Scientist: The target is the HigA family addiction module antidote protein from Enterobacterales: MRTKKAEPSTVGEILNEEFLKPMNMSLCKLAELTGMSYSRIRKIIIHNDPISIKEALLLAEVFHTDPDFWINLQNVHHYWHQKCN

The starting nanobody, numbered sequentially along its chain, is: QVQLQESGGGLVQAGGSLRLSCAASGRTFSINAMGWFRQAPGKEREFVAAIFWSTGATYDADSVKGRFAISRDNAKNTVYLQMNSLKPEDTAVYYCAALTYPSGRFGPEEFDYWGQGTQVTVSS

The predicted pose of the binder on its target:
């Protein structure tokens, strides 16, 4: 599951590369802390699925980020994909 | 031990553009993110923009979104702040800062290392 195109980082990519890896946090632990299913976590991290507002707030609580941090990151990626409009 | 050096500040007319640079040296492998803050007289230091070192992902404050762009040159351990459509309210001392741990909270207290600051003055 890999894109070759140069595009802005997804929430899943930022979550994995900038948070999970440096903190040595497993996907199982993230599921436990957020209350999200492991399957849903894998879709976000591995498949780069978009997150909901509720999920963005859960991530903000777990990682002690500003409350709008994750949704703002997603909005940057979302606008990149709106080129066709 | 990370040392940060800003450059590129100055006087510019409203509507104009300016590009700030911040060179990092020392233990730069420890940097997780770099950012820019600004402080106007009598105000608190305020977050402007950050860039994550691994992915290059950027995060901008609402007040500058669409007008300022942070970027990096990892080969030179340098970040840039391109400031366009400048307004008098953008007048401030601009500071470069570095984080050495994962964070998505961009208060000044989160940043471990700071530059000396560079003055940006926007005339009407």
């Amino acid at each position: 599951m890999r894109t070759k195109k140069a595009e802005p980082s997804t929430v899943g990519e930022i979550l994995n590369e900038e948070f999970l890896k440096p903190m040595n946090m497993s996907l199982c632990k993230l599921a436990e802390l957020t209350g999200m299913s492991y399957s849903r976590i894998r879709k976000i991290i591995i498949h780069n699925d978009p997150i909901s507002i509720k999920e963005a707030l859960l991530l903000a609580e777990v990682f002690h980020t500003d409350p709008d941090f994750w949704i703002n990151l997603q909005n940057v990626h979302h606008y990149w994909h709106q080129k066709c409009n | 031990q990370v040392q940060l050096q800003e450059s590129g500040g100055g006087l510019v007319q409203a509507g104009g553009s300016l590009r700030l640079s911040c060179a990092a040296s020392g233990r730069t492998f420890s940097i997780n993110a770099m950012g820019w803050f600004r402080q106007a007289p009598g105000k608190e230091r305020e977050f402007v923009a950050a860039i994550f070192w691994s992915t290059g992902a950027t995060y901008d404050a609402d007040s500058v979104k669409g007008r300022f762009a942070i970027s990096r040159d990892n080969a030179k351990n340098t970040v840039y702040l391109q400031m366009n459509s400048l307004k008098p309210e953008d007048t401030a001392v601009y500071y470069c800062a570095a984080l050495t741990y994962p964070s998505g909270r961009f208060g000044p207290e989160e940043f471990d290392y700071w530059g000396q600051g560079t003055q940006v003055t926007v005339s009407s």

Colleague: Every structure and effect described here comes from a computed prediction of the interface, not from measurement.

Scientist: What does lysine in place of the binder's Tyr59 do?

Colleague: Computed binding goes down sharply. Tyr59, in CDR2, lies against the target's Phe69, Asn72 and Leu73 and hydrogen bonds to Asn72. The mutant has no reliable pose, but a flexible, charged side chain probably suits that largely nonpolar patch poorly.

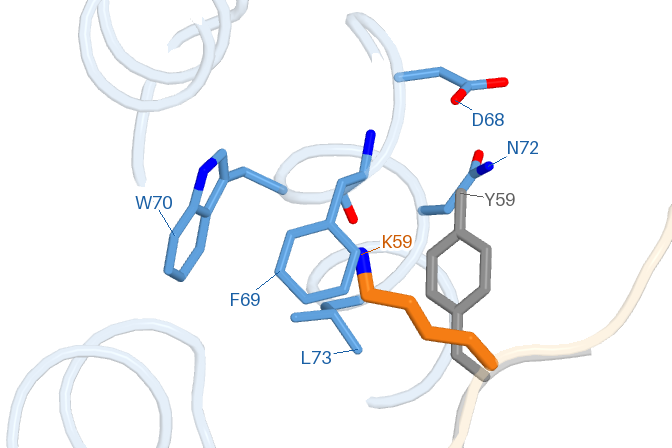
Lysine (orange) in place of Tyr59 (gray), overlaid on the earlier pose, with target Asp68, Phe69, Trp70, Asn72 and Leu73 in blue. In every panel, a dashed line is a polar contact in that particular model; the description keeps to bonds found in a majority of the models.

Scientist: And tyrosine in place of the binder's Phe52, with phenylalanine in place of Arg105?

Colleague: The pair is predicted to weaken binding. Phe52 in CDR2 touches target Glu18 and Phe69, while Arg105 in CDR3 rests on target His64 and Thr65 and hydrogen bonds to the His64 backbone. The new contacts are uncertain, and either replacement could be responsible.

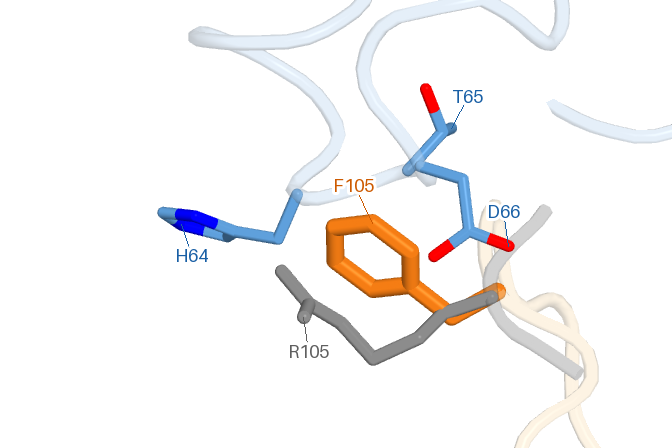
Phenylalanine in place of Arg105, overlaid near target His64, Thr65 and Asp66.

Scientist: What about phenylalanine in place of the binder's Tyr59, and threonine in place of Ser103?

Colleague: Computed binding hardly moves, so neither is kept. Phe59 loses target Asn72 but still meets Phe69 and Leu73, suggesting that the ring matters more than the hydroxyl. Position 103 in CDR3 only grazes target Phe19 either way.

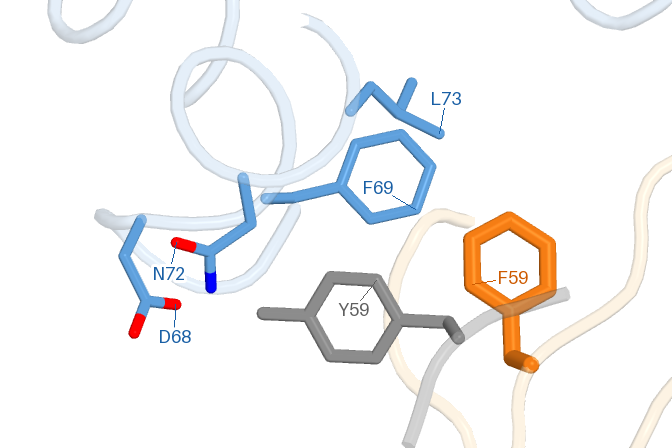
Phenylalanine in place of Tyr59, beside target Phe69, Asn72 and Leu73.

Scientist: Suppose the binder has serine in place of Phe52 and methionine in place of Phe106.

Colleague: That is expected to reduce affinity. Both original rings, from CDR2 and CDR3, press against target Phe69. No dependable pose emerges, though losing that aromatic packing is a plausible cause.

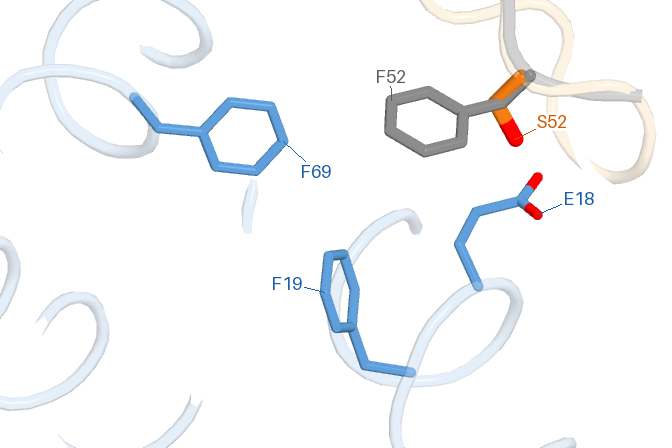
Serine in place of Phe52, overlaid near target Glu18, Phe19 and Phe69.

Scientist: At those same positions, how about proline in place of Phe52 and tyrosine in place of Phe106?

Colleague: This mutant is a poorer predicted binder, and its placement is unclear. Proline removes a ring from beside target Phe69 and constrains the backbone, while tyrosine adds a polar hydroxyl to the other ring. Either might disturb the packing.

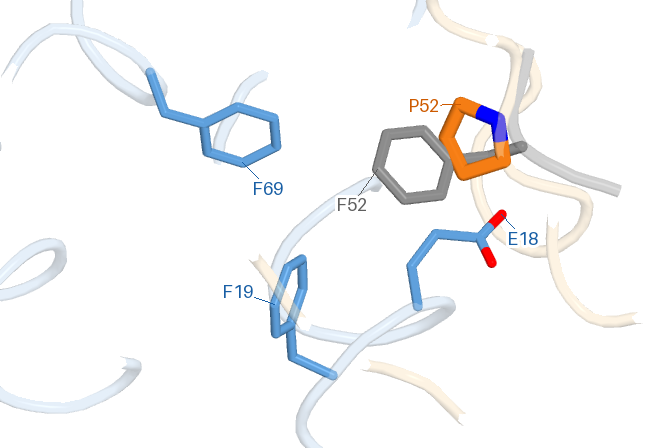
Proline in place of Phe52, overlaid near target Glu18, Phe19 and Phe69.

Scientist: What happens with threonine in place of the binder's Ala57, alanine in place of Gly104 and isoleucine in place of Arg105?

Colleague: They are expected to hurt badly. Ala57 in CDR2 touches target Ile14, Gly104 in CDR3 bonds backbone to backbone with target Asp66, and Arg105 bonds to target His64. Added bulk or lost hydrogen bonding could be the cause, but there is no trustworthy pose to check.

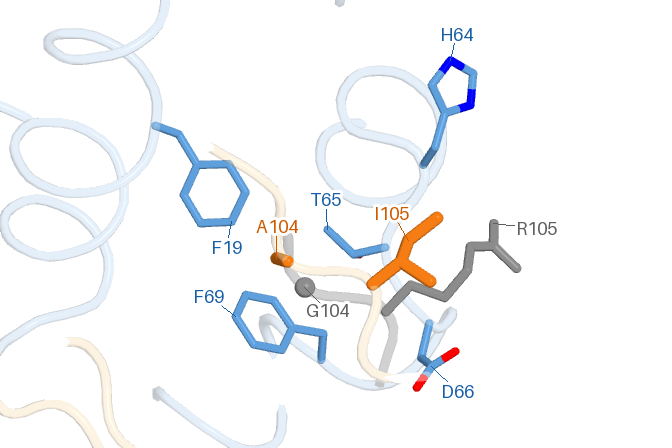
Alanine in place of Gly104 and isoleucine in place of Arg105, overlaid near target His64, Thr65 and Asp66.

Scientist: And histidine in place of the binder's Asn32, serine in place of Thr55 and isoleucine in place of Gly104?

Colleague: Predicted affinity is about level, and the working design stays as it is. The binder sits differently, however. His32 in CDR1 hydrogen bonds to target Glu18, which Asn32 only brushes. Ser55 in CDR2 keeps a bond to that glutamate, and Ile104 trades target Asp66 for Ser9, Ile14 and Glu17.

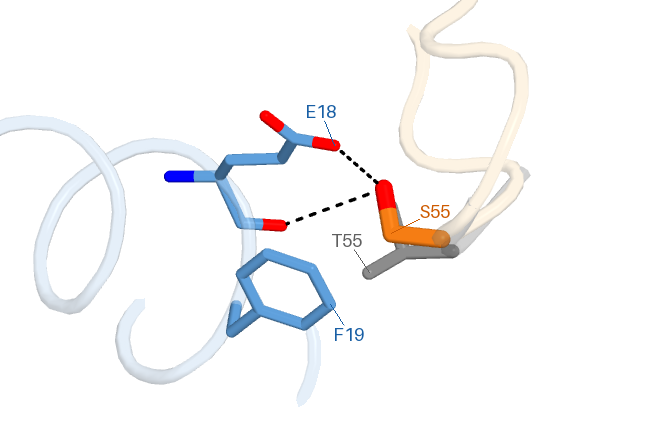
Serine in place of Thr55, with the old binder laid onto the new pose, near target Glu18 and Phe19.

Scientist: What does alanine in place of the binder's Ser103 do alone?

Colleague: Computed binding goes down, and the pose becomes uncertain. The serine's faint contact with target Phe19 does not explain this. Its hydroxyl may help shape the loop.

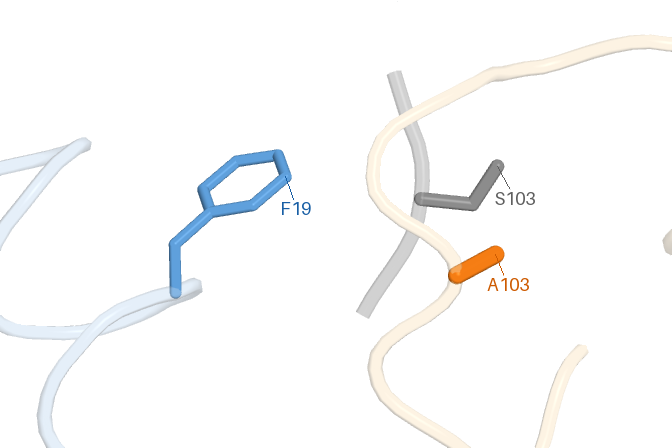
Alanine in place of Ser103, overlaid near target Phe19.

Scientist: How about arginine in place of the binder's Tyr101?

Colleague: It is expected to enhance affinity, and this mutant becomes the working design. Neither residue at this CDR3 position touches the target consistently, so contacts offer no explanation. Positive charge might complement the acidic target site from a distance.

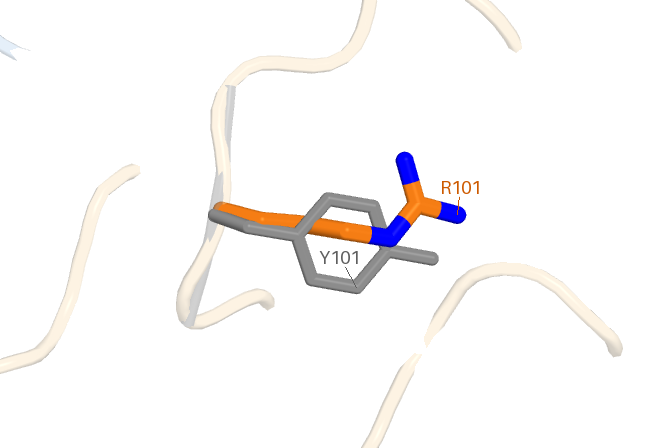
Arginine in place of Tyr101, with no target residue close enough to draw.

Scientist: What of arginine in place of the binder's Ser30, glycine in place of Thr55 and phenylalanine in place of Ala57?

Colleague: That is a far poorer predicted binder, with no settled pose. Ser30 in CDR1 has no lasting contact, but Thr55 lies against target Glu17 and Glu18 and hydrogen bonds to the latter. Glycine may leave a gap there, and a ring at 57 may crowd target Ile14.

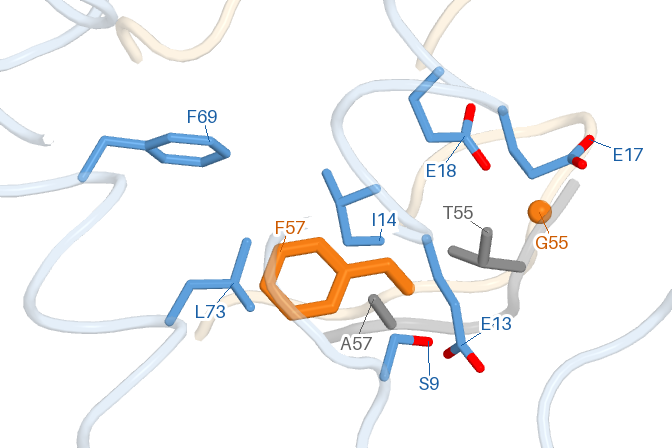
Glycine in place of Thr55 and phenylalanine in place of Ala57, near target Ile14, Glu17 and Glu18.

Scientist: And isoleucine in place of the binder's Ala33, with asparagine in place of Ser54?

Colleague: Computed binding goes up, and both join the working design. In CDR2, Ser54 offers only a backbone hydrogen bond to target Glu18. Asn54 keeps it, packs against that glutamate, and adds bonds to it and to the target's Glu17 backbone. The longer amide plausibly helps, though Ile33 in CDR1 may contribute despite having no steady contact.

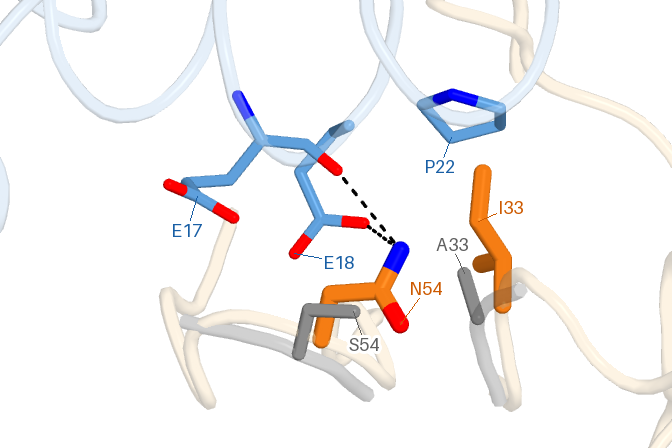
Asparagine in place of Ser54 and isoleucine in place of Ala33, with target Glu17, Glu18 and Pro22.

Scientist: Suppose the binder takes tryptophan in place of Phe52, proline in place of Thr58 and serine in place of Arg105.

Colleague: This is predicted to weaken binding greatly. Trp52 adds contact with target Ile14, and Ser105 exchanges target His64 and Thr65 for a bond to Asp66. Meanwhile, binder Ala57 loses target Ile14 and binder Tyr59 loses target Asn72. The larger ring or the proline, which makes no stable contact itself, may distort CDR2.

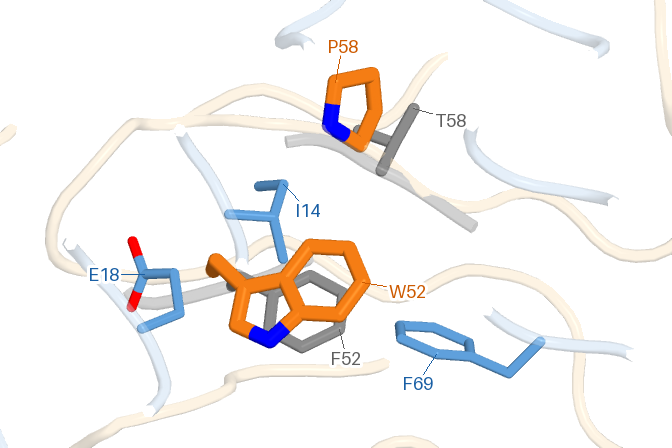
Tryptophan in place of Phe52 and proline in place of Thr58, with target Ile14, Glu18 and Phe69.

Scientist: What about arginine in place of the binder's Trp53, isoleucine in place of Thr55 and glycine in place of Ala57?

Colleague: Together they are predicted to strengthen binding, and all enter the working design. Ile55 gives up threonine's side-chain bond to target Glu18, keeps the backbone one, and extends its packing to target Glu13 and Ile14. Arg53, like the tryptophan, only skims the target, and Gly57 has little contact. Binder Phe52 now reaches target Ile14, and the binder's Phe106 backbone bonds to target Asp66. Broader nonpolar packing may explain the gain, but no replacement can be credited alone.

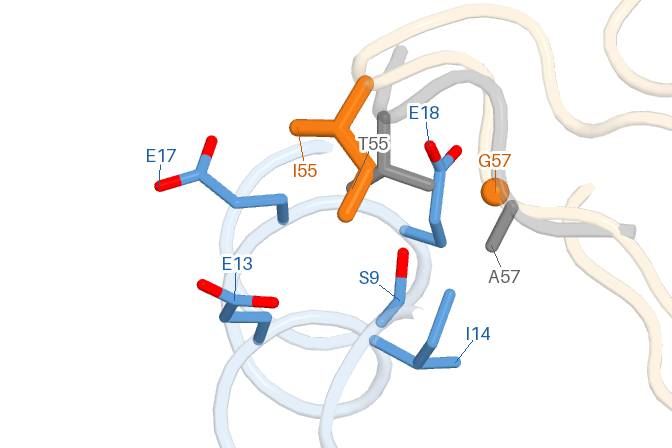
Isoleucine in place of Thr55 and glycine in place of Ala57, near target Glu13, Ile14, Glu17 and Glu18.

Scientist: How does aspartate in place of the binder's Tyr59 fare, with asparagine in place of Ser103?

Colleague: Computed binding falls steeply, leaving no clear pose. A short, charged side chain probably cannot cover target Phe69 and Leu73 as a ring does. Losing Ser103, next to target Phe19, may add to the cost.

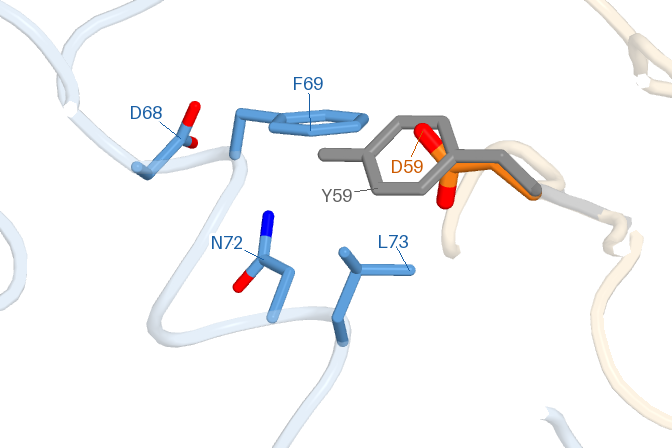
Aspartate in place of Tyr59, overlaid near target Asp68, Phe69, Asn72 and Leu73.

Scientist: And histidine in place of the binder's Phe52, leucine in place of Tyr59 and threonine in place of Arg105?

Colleague: They are expected to reduce affinity substantially. The replacements alter two rings around target Phe69 and shorten the side chain lying along target His64 and Thr65. The mutant cannot be placed reliably, and their effects cannot be separated.

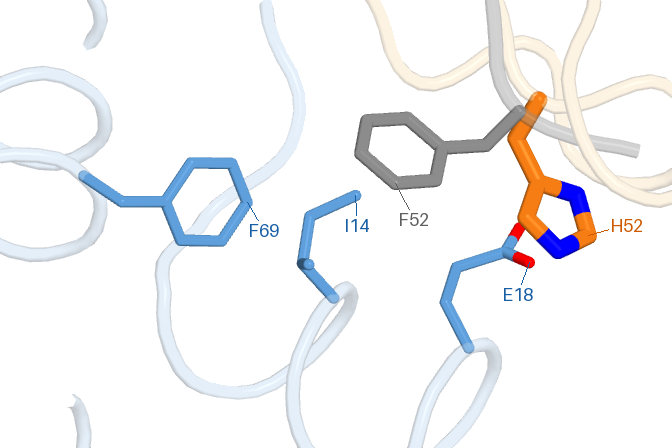
Histidine in place of Phe52, overlaid near target Ile14, Glu18 and Phe69.

Scientist: What of serine in place of the binder's Phe52, leucine in place of Tyr59 and tyrosine in place of Phe106?

Colleague: This is a much poorer predicted binder. Its contacts are unresolved, but every ring that meets target Phe69 is changed, which probably breaks up the aromatic cluster.

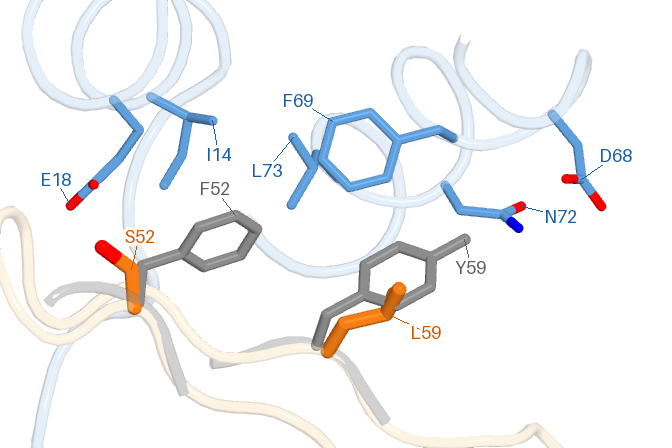
Leucine in place of Tyr59 and serine in place of Phe52, overlaid near target Ile14, Glu18, Phe69 and Leu73.

Scientist: What does leucine in place of the binder's Phe52 do by itself?

Colleague: It is expected to hurt severely. Phe52 sits among target Ile14, Glu18 and Phe69, whereas the leucine mutant finds no convincing pose. Leucine is also hydrophobic, so the ring's size and flat shape seem to matter.

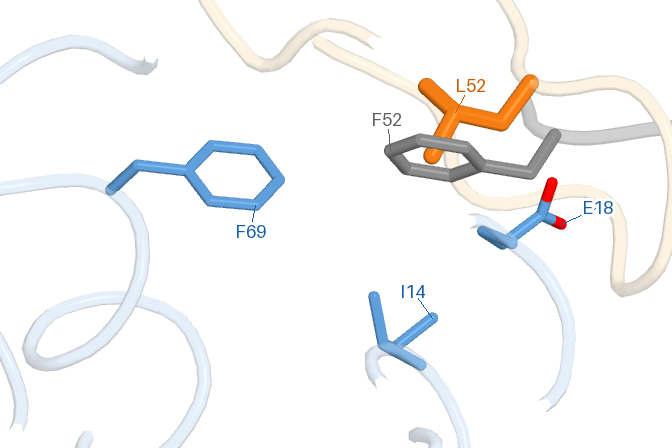
Leucine in place of Phe52, overlaid near target Ile14, Glu18 and Phe69.

Scientist: Which design comes out best overall?

Colleague: The working design carrying Ile33, Arg53, Asn54, Ile55, Gly57 and Arg101. It has a confidently modelled interface and is a far better predicted binder than the start: QVQLQESGGGLVQAGGSLRLSCAASGRTFSINIMGWFRQAPGKEREFVAAIFRNIGGTYDADSVKGRFAISRDNAKNTVYLQMNSLKPEDTAVYYCAALTRPSGRFGPEEFDYWGQGTQVTVSS

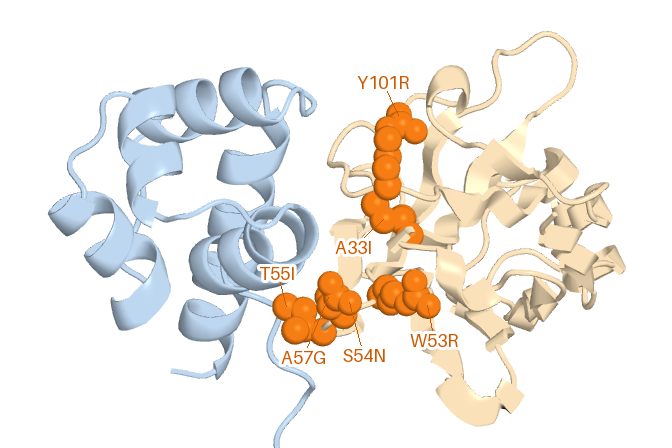
The whole final complex, with the target pale blue, the binder pale orange and side chains that differ from the start as orange spheres.

Scientist: So what does this target want from a binder?

Colleague: The predictions favor aromatic rings around target Phe69: phenylalanine at binder position 52, tyrosine or phenylalanine at 59, and phenylalanine at 106, although 106 is never changed alone. Along the target helix from Glu13 to Glu18, they favor a hydrogen-bonding amide at binder position 54, a branched nonpolar side chain at 55 and a small residue at 57, all inferred from combined replacements.

In CDR3, they favor keeping Ser103, Gly104 and Arg105, with the loop's backbone bonding to target Asp66, and having arginine at 101 despite its lack of steady contact. They argue against charge at 59, against exchanging Phe52 even for leucine and, more tentatively, against bulk at 57 or proline in CDR2.